Q: The target is a DUF4375 domain-containing protein, with this sequence: MDDADEIWNRATRGGGNAPREGDIALAASLAFHGLAMNGGVLHAFEVLSEEELSRARNGFVWLALPEVARFMEDTAQQIGDTDMEDEDAADALEESADDSYEHALPSDQALEDAFRRQLAERPEAFHPA

The starting minibinder is: MFKPKFFSPILASQIINEVEGDKLAAEFRKLDEEEQIKLFKEIIKENPEKLKGSKFAQYVLKL

Folding the sequences together gives this model.
Amino acid sequence: MDDADEIWNRATRGGGNAPREGDIALAASLAFHGLAMNGGVLHAFEVLSEEELSRARNGFVWLALPEVARFMEDTAQQIGDTDMEDEDAADALEESADDSYEHALPSDQALEDAFRRQLAERPEAFHPA
Amino acid sequence: MFKPKFFSPILASQIINEVEGDKLAAEFRKLDEEEQIKLFKEIIKENPEKLKGSKFAQYVLKL
């Protein structure tokens, strides 16, 4: 297992005991991504706190994925504008949010590539493996 | 109701990390997608109780 794999695996568990700027960004972004892929975007917004959502958004900015960060901001607005007790409105939002996320982050490779670029350019931003 | 639309190697790797460990998760990430789907199906079949409620796992079994 190489250093990039160790850093990535550590981030799936929260980024470690002494996380640096890159560890924090990656861990927060992966927390959102994992929930979104496993239960959908609206599920991720329900499970994560405001502070965790803010860290994920900032993490995507740090990873140079501004379209994902914009998606999160737009989606938070749409959730606030939607009567979630209206089942049809909630279902429509769920479908559109998942489609929008796929557009903003078209593949898992895009997220991994963003990480590897930052690790190559700024290795000191991550705690040593 | 949430319906997965594509195979997520990141989510699959996170699940493998949780149920098997860091080493297998890292090896999984090096496989091509066809091999990843094949291996993840085996992981699902070996861990039915841990993954029985996963919409993602149900989706992958049908690929």

A: All structures and effects of substitutions discussed here are computational predictions, not measurements.

Q: What happens with S8H and I10Q in the binder?

A: Predicted affinity falls sharply, and the starting design remains the parent. Its Ser8 and Ile10 hydrogen-bond to target Asp108, and Ile10 nestles against target Trp8, His33 and Leu111. The mutant cannot be placed reliably. A polar glutamine may suit that largely hydrophobic patch poorly, though the bulkier histidine could also contribute.

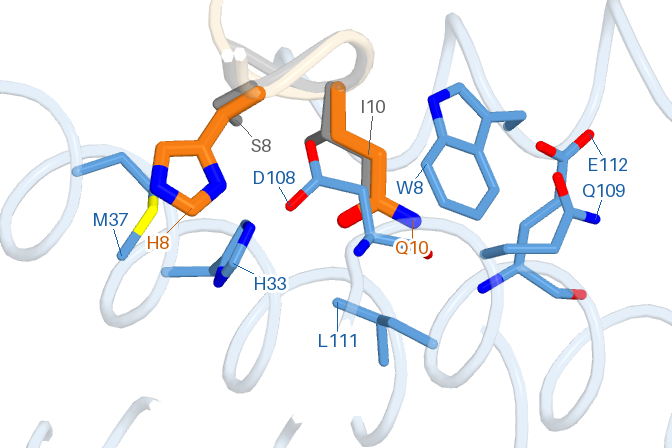
S8H and I10Q are overlaid on the parent's pose, with old side chains in gray, new ones in orange, and target residues including Trp8, His33 and Asp108 in blue. In every panel, a dashed line is a polar contact in that particular model; the discussion ignores those that don't recur across predictions.

Q: What about F2T with R29Y?

A: The calculation strongly disfavors the pair, so it is dropped. In the parent, the loop residue Phe2 lies across target Met37 through Gly40, while Arg29, in the second helix, forms a salt bridge with target Asp5. No dependable arrangement emerges for the mutant, perhaps because it lacks both that ring and that charge.

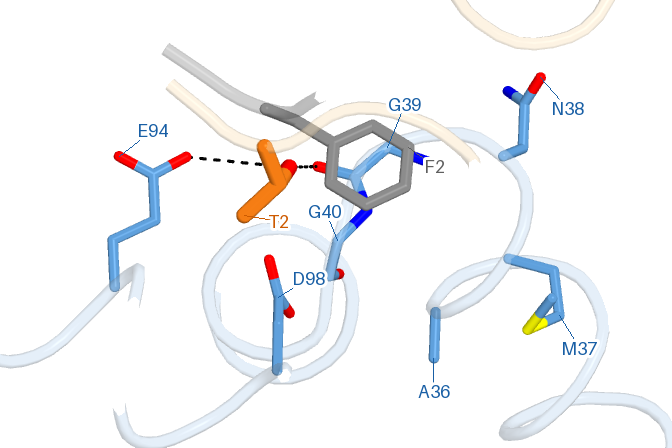
F2T is shown beside target Met37, Asn38, Gly39 and Gly40.

Q: How do I10N and S54E fare?

A: This mutant is expected to be a much weaker binder, and the parent stays. Its placement is uncertain. Binder Ser54 only grazes target Asn38 in the parent, so replacing the well-packed Ile10 with a polar residue seems the likelier cause, although the substitutions are not separated.

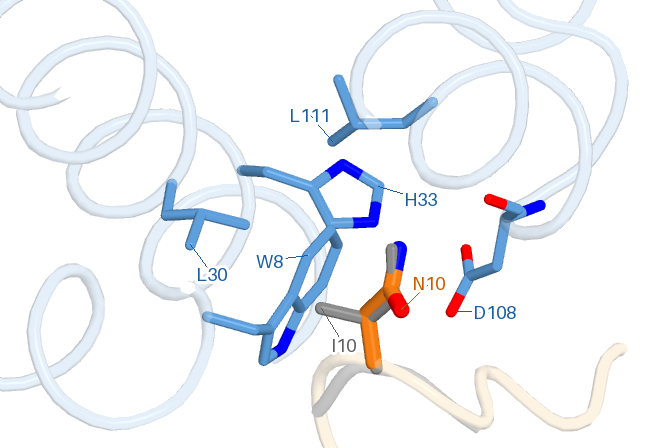
I10N is overlaid on the parent's pose near target Trp8, His33 and Leu111.

Q: And M1V with F2Y?

A: Predicted affinity rises substantially, making this the new parent. Binder Val1 keeps methionine's backbone hydrogen bond to target Glu94. Tyr2 preserves the ring's packing and adds a hydrogen bond to the backbone of target Met37. Elsewhere, binder Asn17 gains one to target Asn9. These bonds may help, but neither substitution can be credited alone.

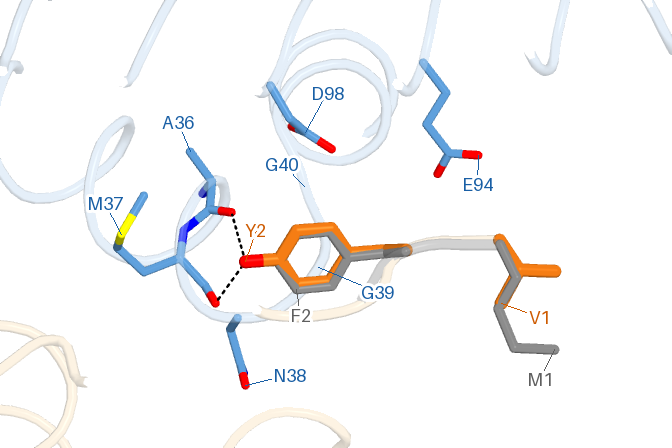
M1V and F2Y appear with target Met37, Glu94 and Asp98.

Q: What do V1K and F56Y do?

A: They are expected to hurt considerably and are not kept. The parent's Val1 holds target Glu94 through the backbone, and its Phe56, in the fourth helix, merely brushes target Met37 and Asn38. With no trustworthy structure for the mutant complex, these contacts do not explain the loss.

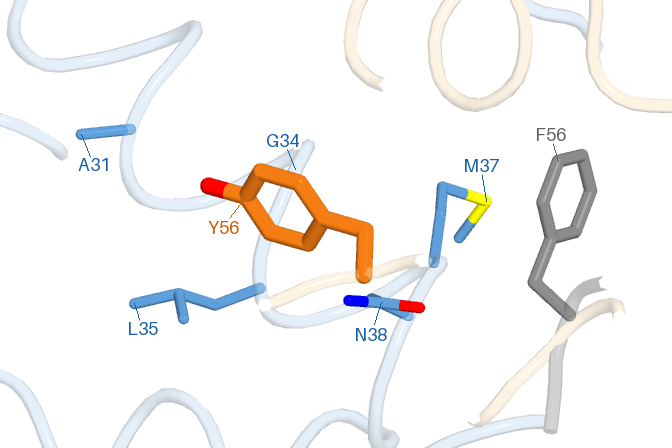
F56Y is overlaid on the parent's pose near target Gly34, Met37 and Asn38.

Q: What comes of Y2S and R29Q?

A: Predicted affinity drops steeply, leaving the parent in place. The binder adopts a different pose, where Ser2 has no lasting contact with the target. Binder Gln29 rests against target Arg13, whereas arginine engages target Asp5, Trp8 and Asn9. Removing the ring and the charge together plausibly loosens separate anchors.

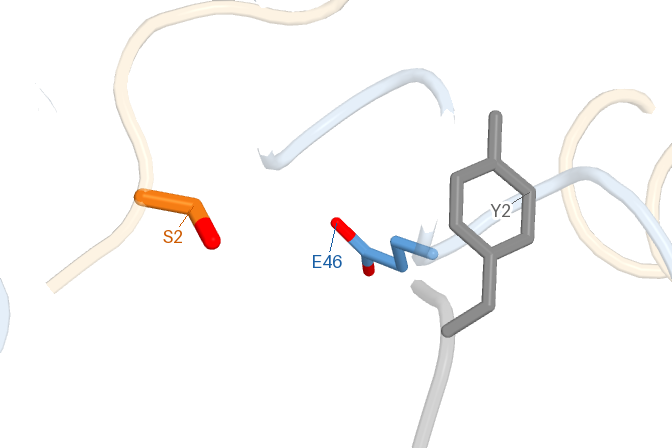
Y2S is shown near target Glu46, with the parent overlaid on the new pose.

Q: How about V1R with A26K?

A: The pair is heavily disfavored by the calculation and is set aside. New salt bridges do form: binder Arg1 reaches target Asp91 and Glu94, and Lys26, replacing an alanine against target Met1 and Asp5, reaches target Glu6. However, binder positions 1 and 2 lose their backbone hydrogen bonds to Glu94, and binder Arg29, while pairing with target Glu112, nears the like-charged target Arg116. Added charge pairs apparently cannot offset a disturbed fit.

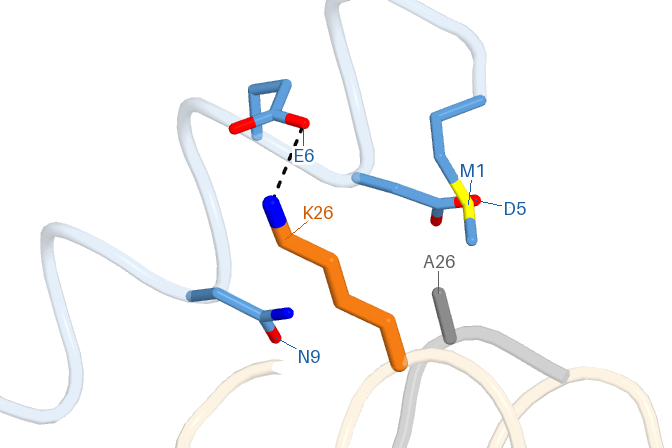
A26K is shown among target Met1, Asp5, Glu6 and Asn9.

Q: What is the result of L11A and Q14M, in the first helix?

A: A weaker binder is expected, so the parent is unchanged. Binder Met14 keeps glutamine's contact with target Thr12 and extends to Leu30 and Gly34. But where binder Leu11 sits against target Met37 and Asn38, alanine hardly reaches the surface. That lost packing may outweigh the gains, even with binder Phe56 settling against Asn38.

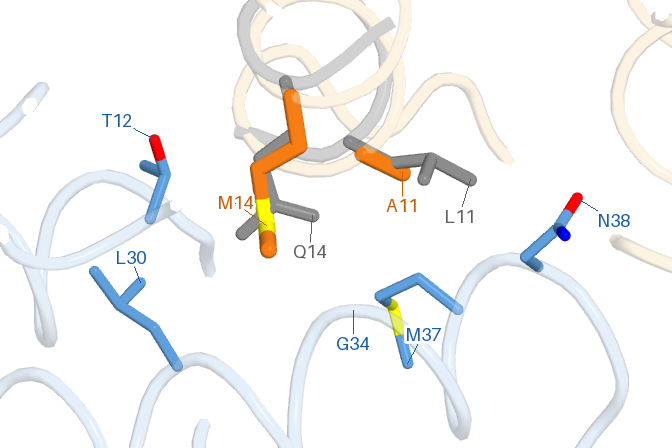
L11A and Q14M appear with target Thr12, Leu30, Gly34 and Met37.

Q: And V1E with D22Q?

A: Predicted affinity falls a long way, and neither is retained. Binder Asp22 forms a salt bridge with target Arg13, whereas neutral Gln22 only leans on target Asn9. Binder Glu1 keeps the backbone bond to target Glu94 but brings negative charge to an acidic region. Either electrostatic change could be responsible.

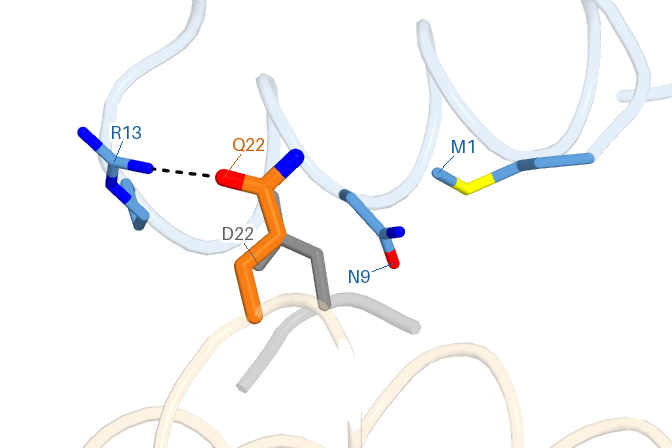
D22Q is shown with target Met1, Asn9 and Arg13.

Q: What follows from F6E and I10V?

A: The calculation strongly disfavors them, so the parent stands. The mutant has no reliable placement. In the parent, Phe6 touches target Met37 and Glu102, so a glutamate there might be repelled. Valine at binder position 10 might also underfill the patch around target Trp8 and Leu111.

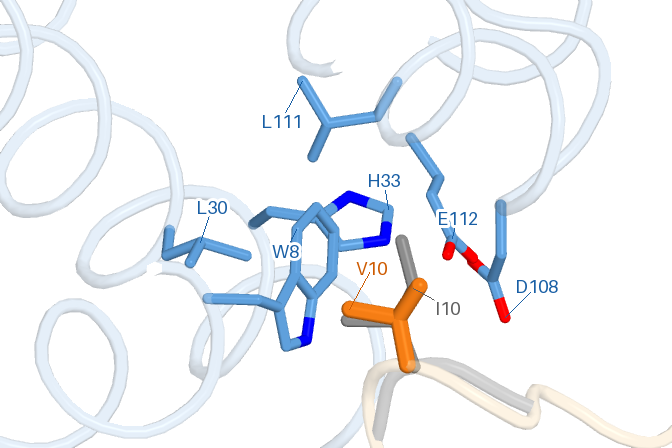
I10V is shown against target Trp8, His33, Asp108 and Leu111.

Q: How does S8I with R29H turn out?

A: It is expected to bind far more weakly and is discarded. No convincing complex is predicted, so the explanation rests on the parent. Isoleucine lacks the hydroxyl that binder Ser8 offers target Asp108, and a shorter, mostly neutral histidine probably cannot reproduce binder Arg29's salt bridge to target Asp5.

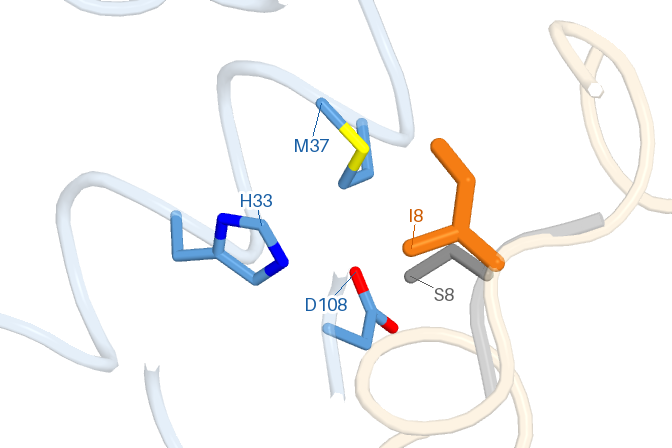
S8I is overlaid on the parent's pose beside target His33, Met37 and Asp108.

Q: What if Q14M comes with R29Y?

A: That combination is expected to hurt greatly and is not carried forward. Binder Met14 touches target Thr12 and Leu30. Tyr29 packs against target Trp8 and hydrogen-bonds to it, but gives up arginine's links to target Asp5 and Asn9. Every mutant replacing Arg29 so far fares poorly, suggesting that those links matter, though each carries another substitution.

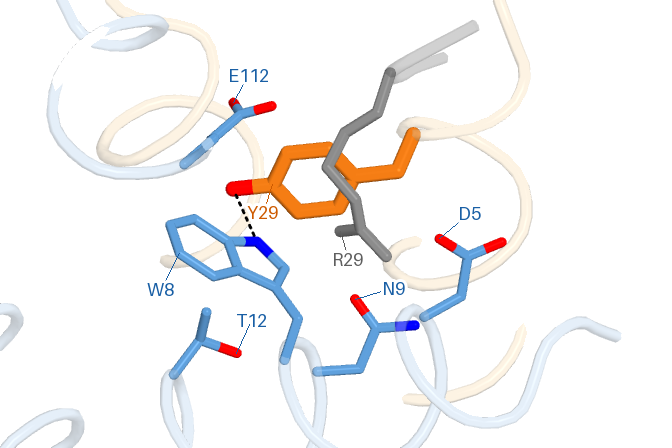
R29Y appears with target Asp5, Trp8 and Asn9.

Q: And Q14M with Y2F?

A: This pair is favored by the calculation and becomes the parent. Binder Phe2 loses tyrosine's hydrogen bond to the target Met37 backbone but retains the ring's packing, so the hydroxyl looks dispensable. Binder Met14 adds target Gly34 to the Thr12 contact. The extra nonpolar packing may help, in which case the earlier Q14M losses would reflect the accompanying substitutions.

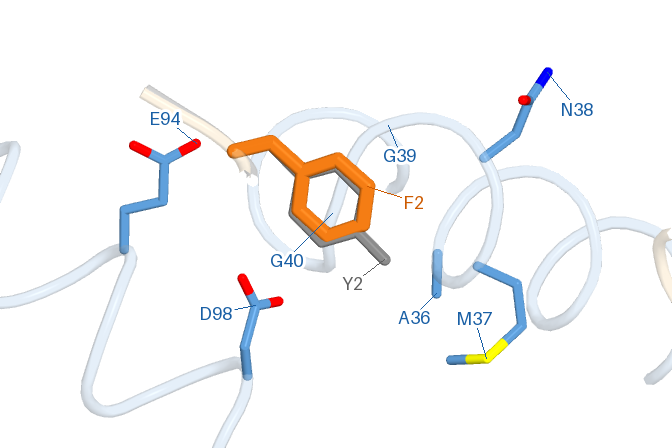
Y2F is shown beside target Met37, Asn38, Gly39 and Gly40.

Q: What do F6K and P9Y bring?

A: Predicted affinity rises, and both join the parent. Binder Lys6 gives up phenylalanine's contact with target Met37 but forms a salt bridge with target Glu102 and a hydrogen bond to the Pro106 backbone. Where binder Pro9 simply rests on target Asp108, Tyr9 adds a backbone hydrogen bond to it, plus hydrogen bonds to target Gln109 and Glu112. Both seem suited to this polar, acidic surface, and their shares of the gain are unknown.

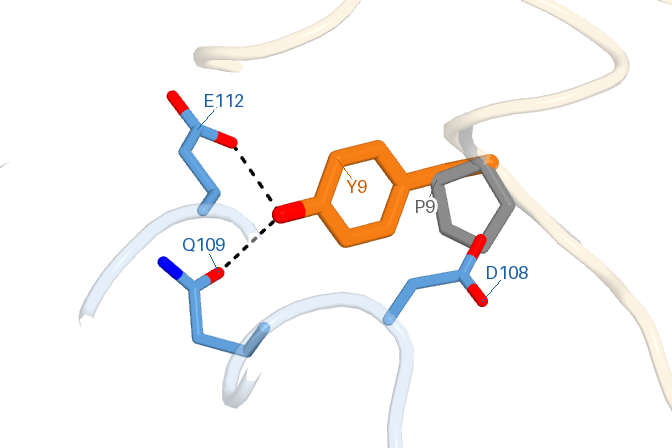
P9Y is shown with target Asp108, Gln109 and Glu112.

Q: What about N17Y with A26K?

A: The mutant is expected to be a weaker binder, so the parent holds. Binder Tyr17 trades asparagine's hydrogen bond to target Asn9 for packing against Arg13, and binder Asp22 loses its hold on target Met1 and Asn9. Lys26 again pairs with target Glu6, and binder Arg29 again approaches target Arg116. That recurrence hints that lysine at position 26 displaces its neighbors.

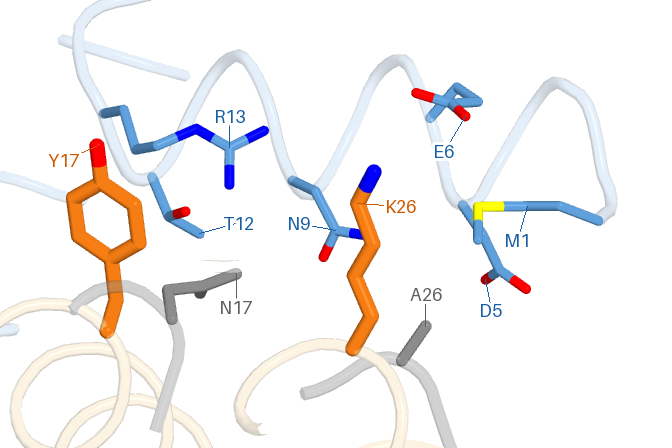
N17Y and A26K appear with target Met1, Glu6, Asn9 and Arg13.

Q: How do K5V and F56T fare?

A: Predicted affinity falls sharply, and neither is adopted. Valine removes binder Lys5's salt bridge to target Asp99 and finds no stable partner. Although binder Thr56 hydrogen-bonds to target Asn38, which phenylalanine only skims, binder Val1 loses its bond to target Glu94, and Phe2 slips off target Met37 and Gly39. Lys5 may therefore help secure the whole loop.

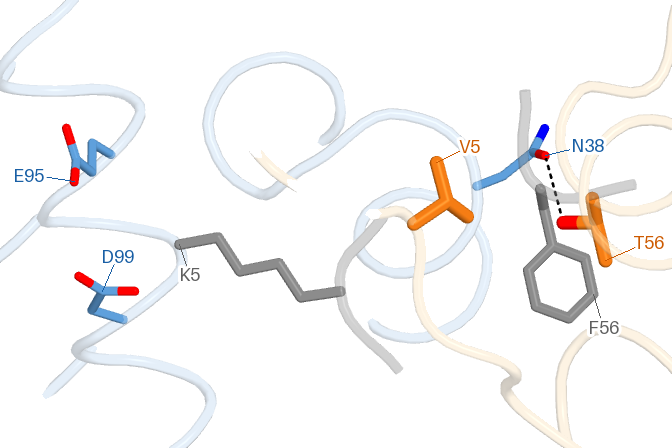
K5V and F56T are shown with target Asn38, Glu95 and Asp99.

Q: Which design is best overall?

A: The parent carrying M1V, F6K, P9Y and Q14M is expected to be a much stronger binder than the start, and its interface is predicted with confidence. Its sequence is: VFKPKKFSYILASMIINEVEGDKLAAEFRKLDEEEQIKLFKEIIKENPEKLKGSKFAQYVLKL

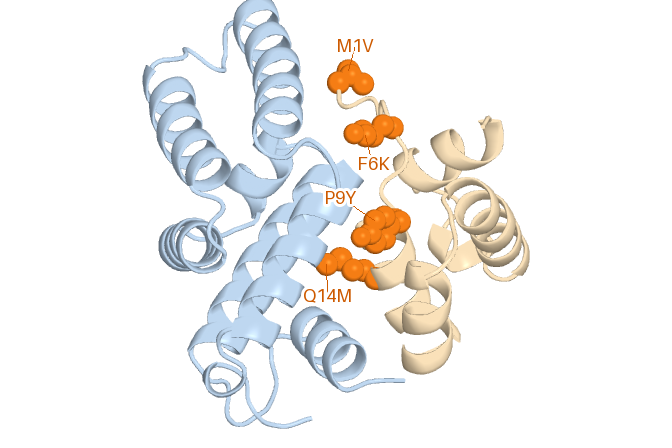
The final complex has the target in pale blue and the binder in pale orange, with side chains that differ from the start as orange spheres.

Q: What does this target want from a binder?

A: The predictions favor nonpolar packing bordered by well-placed polar partners, though paired substitutions leave each position's role an inference. The binder's packing comes from an aromatic ring at position 2 over target Met37 through Gly40, isoleucine at 10 against target Trp8, His33 and Leu111, leucine at 11 on target Met37, and methionine at 14 near target Thr12 and Gly34.

Around these, the favored binder has Lys5, Lys6 and Arg29 facing target Asp99, Glu102 and Asp5, respectively, and Asp22 facing target Arg13. Its Val1 makes a backbone hydrogen bond to target Glu94, Ser8 and Tyr9 bond around target Asp108, and Asn17 bonds to target Asn9.

The predictions disfavor mutants that remove the ring at position 2, shrink 10 or 11, make 10 polar, enlarge 8 or break existing salt bridges. Those adding charge at binder position 1 or 26 are also disfavored, even when new salt bridges form.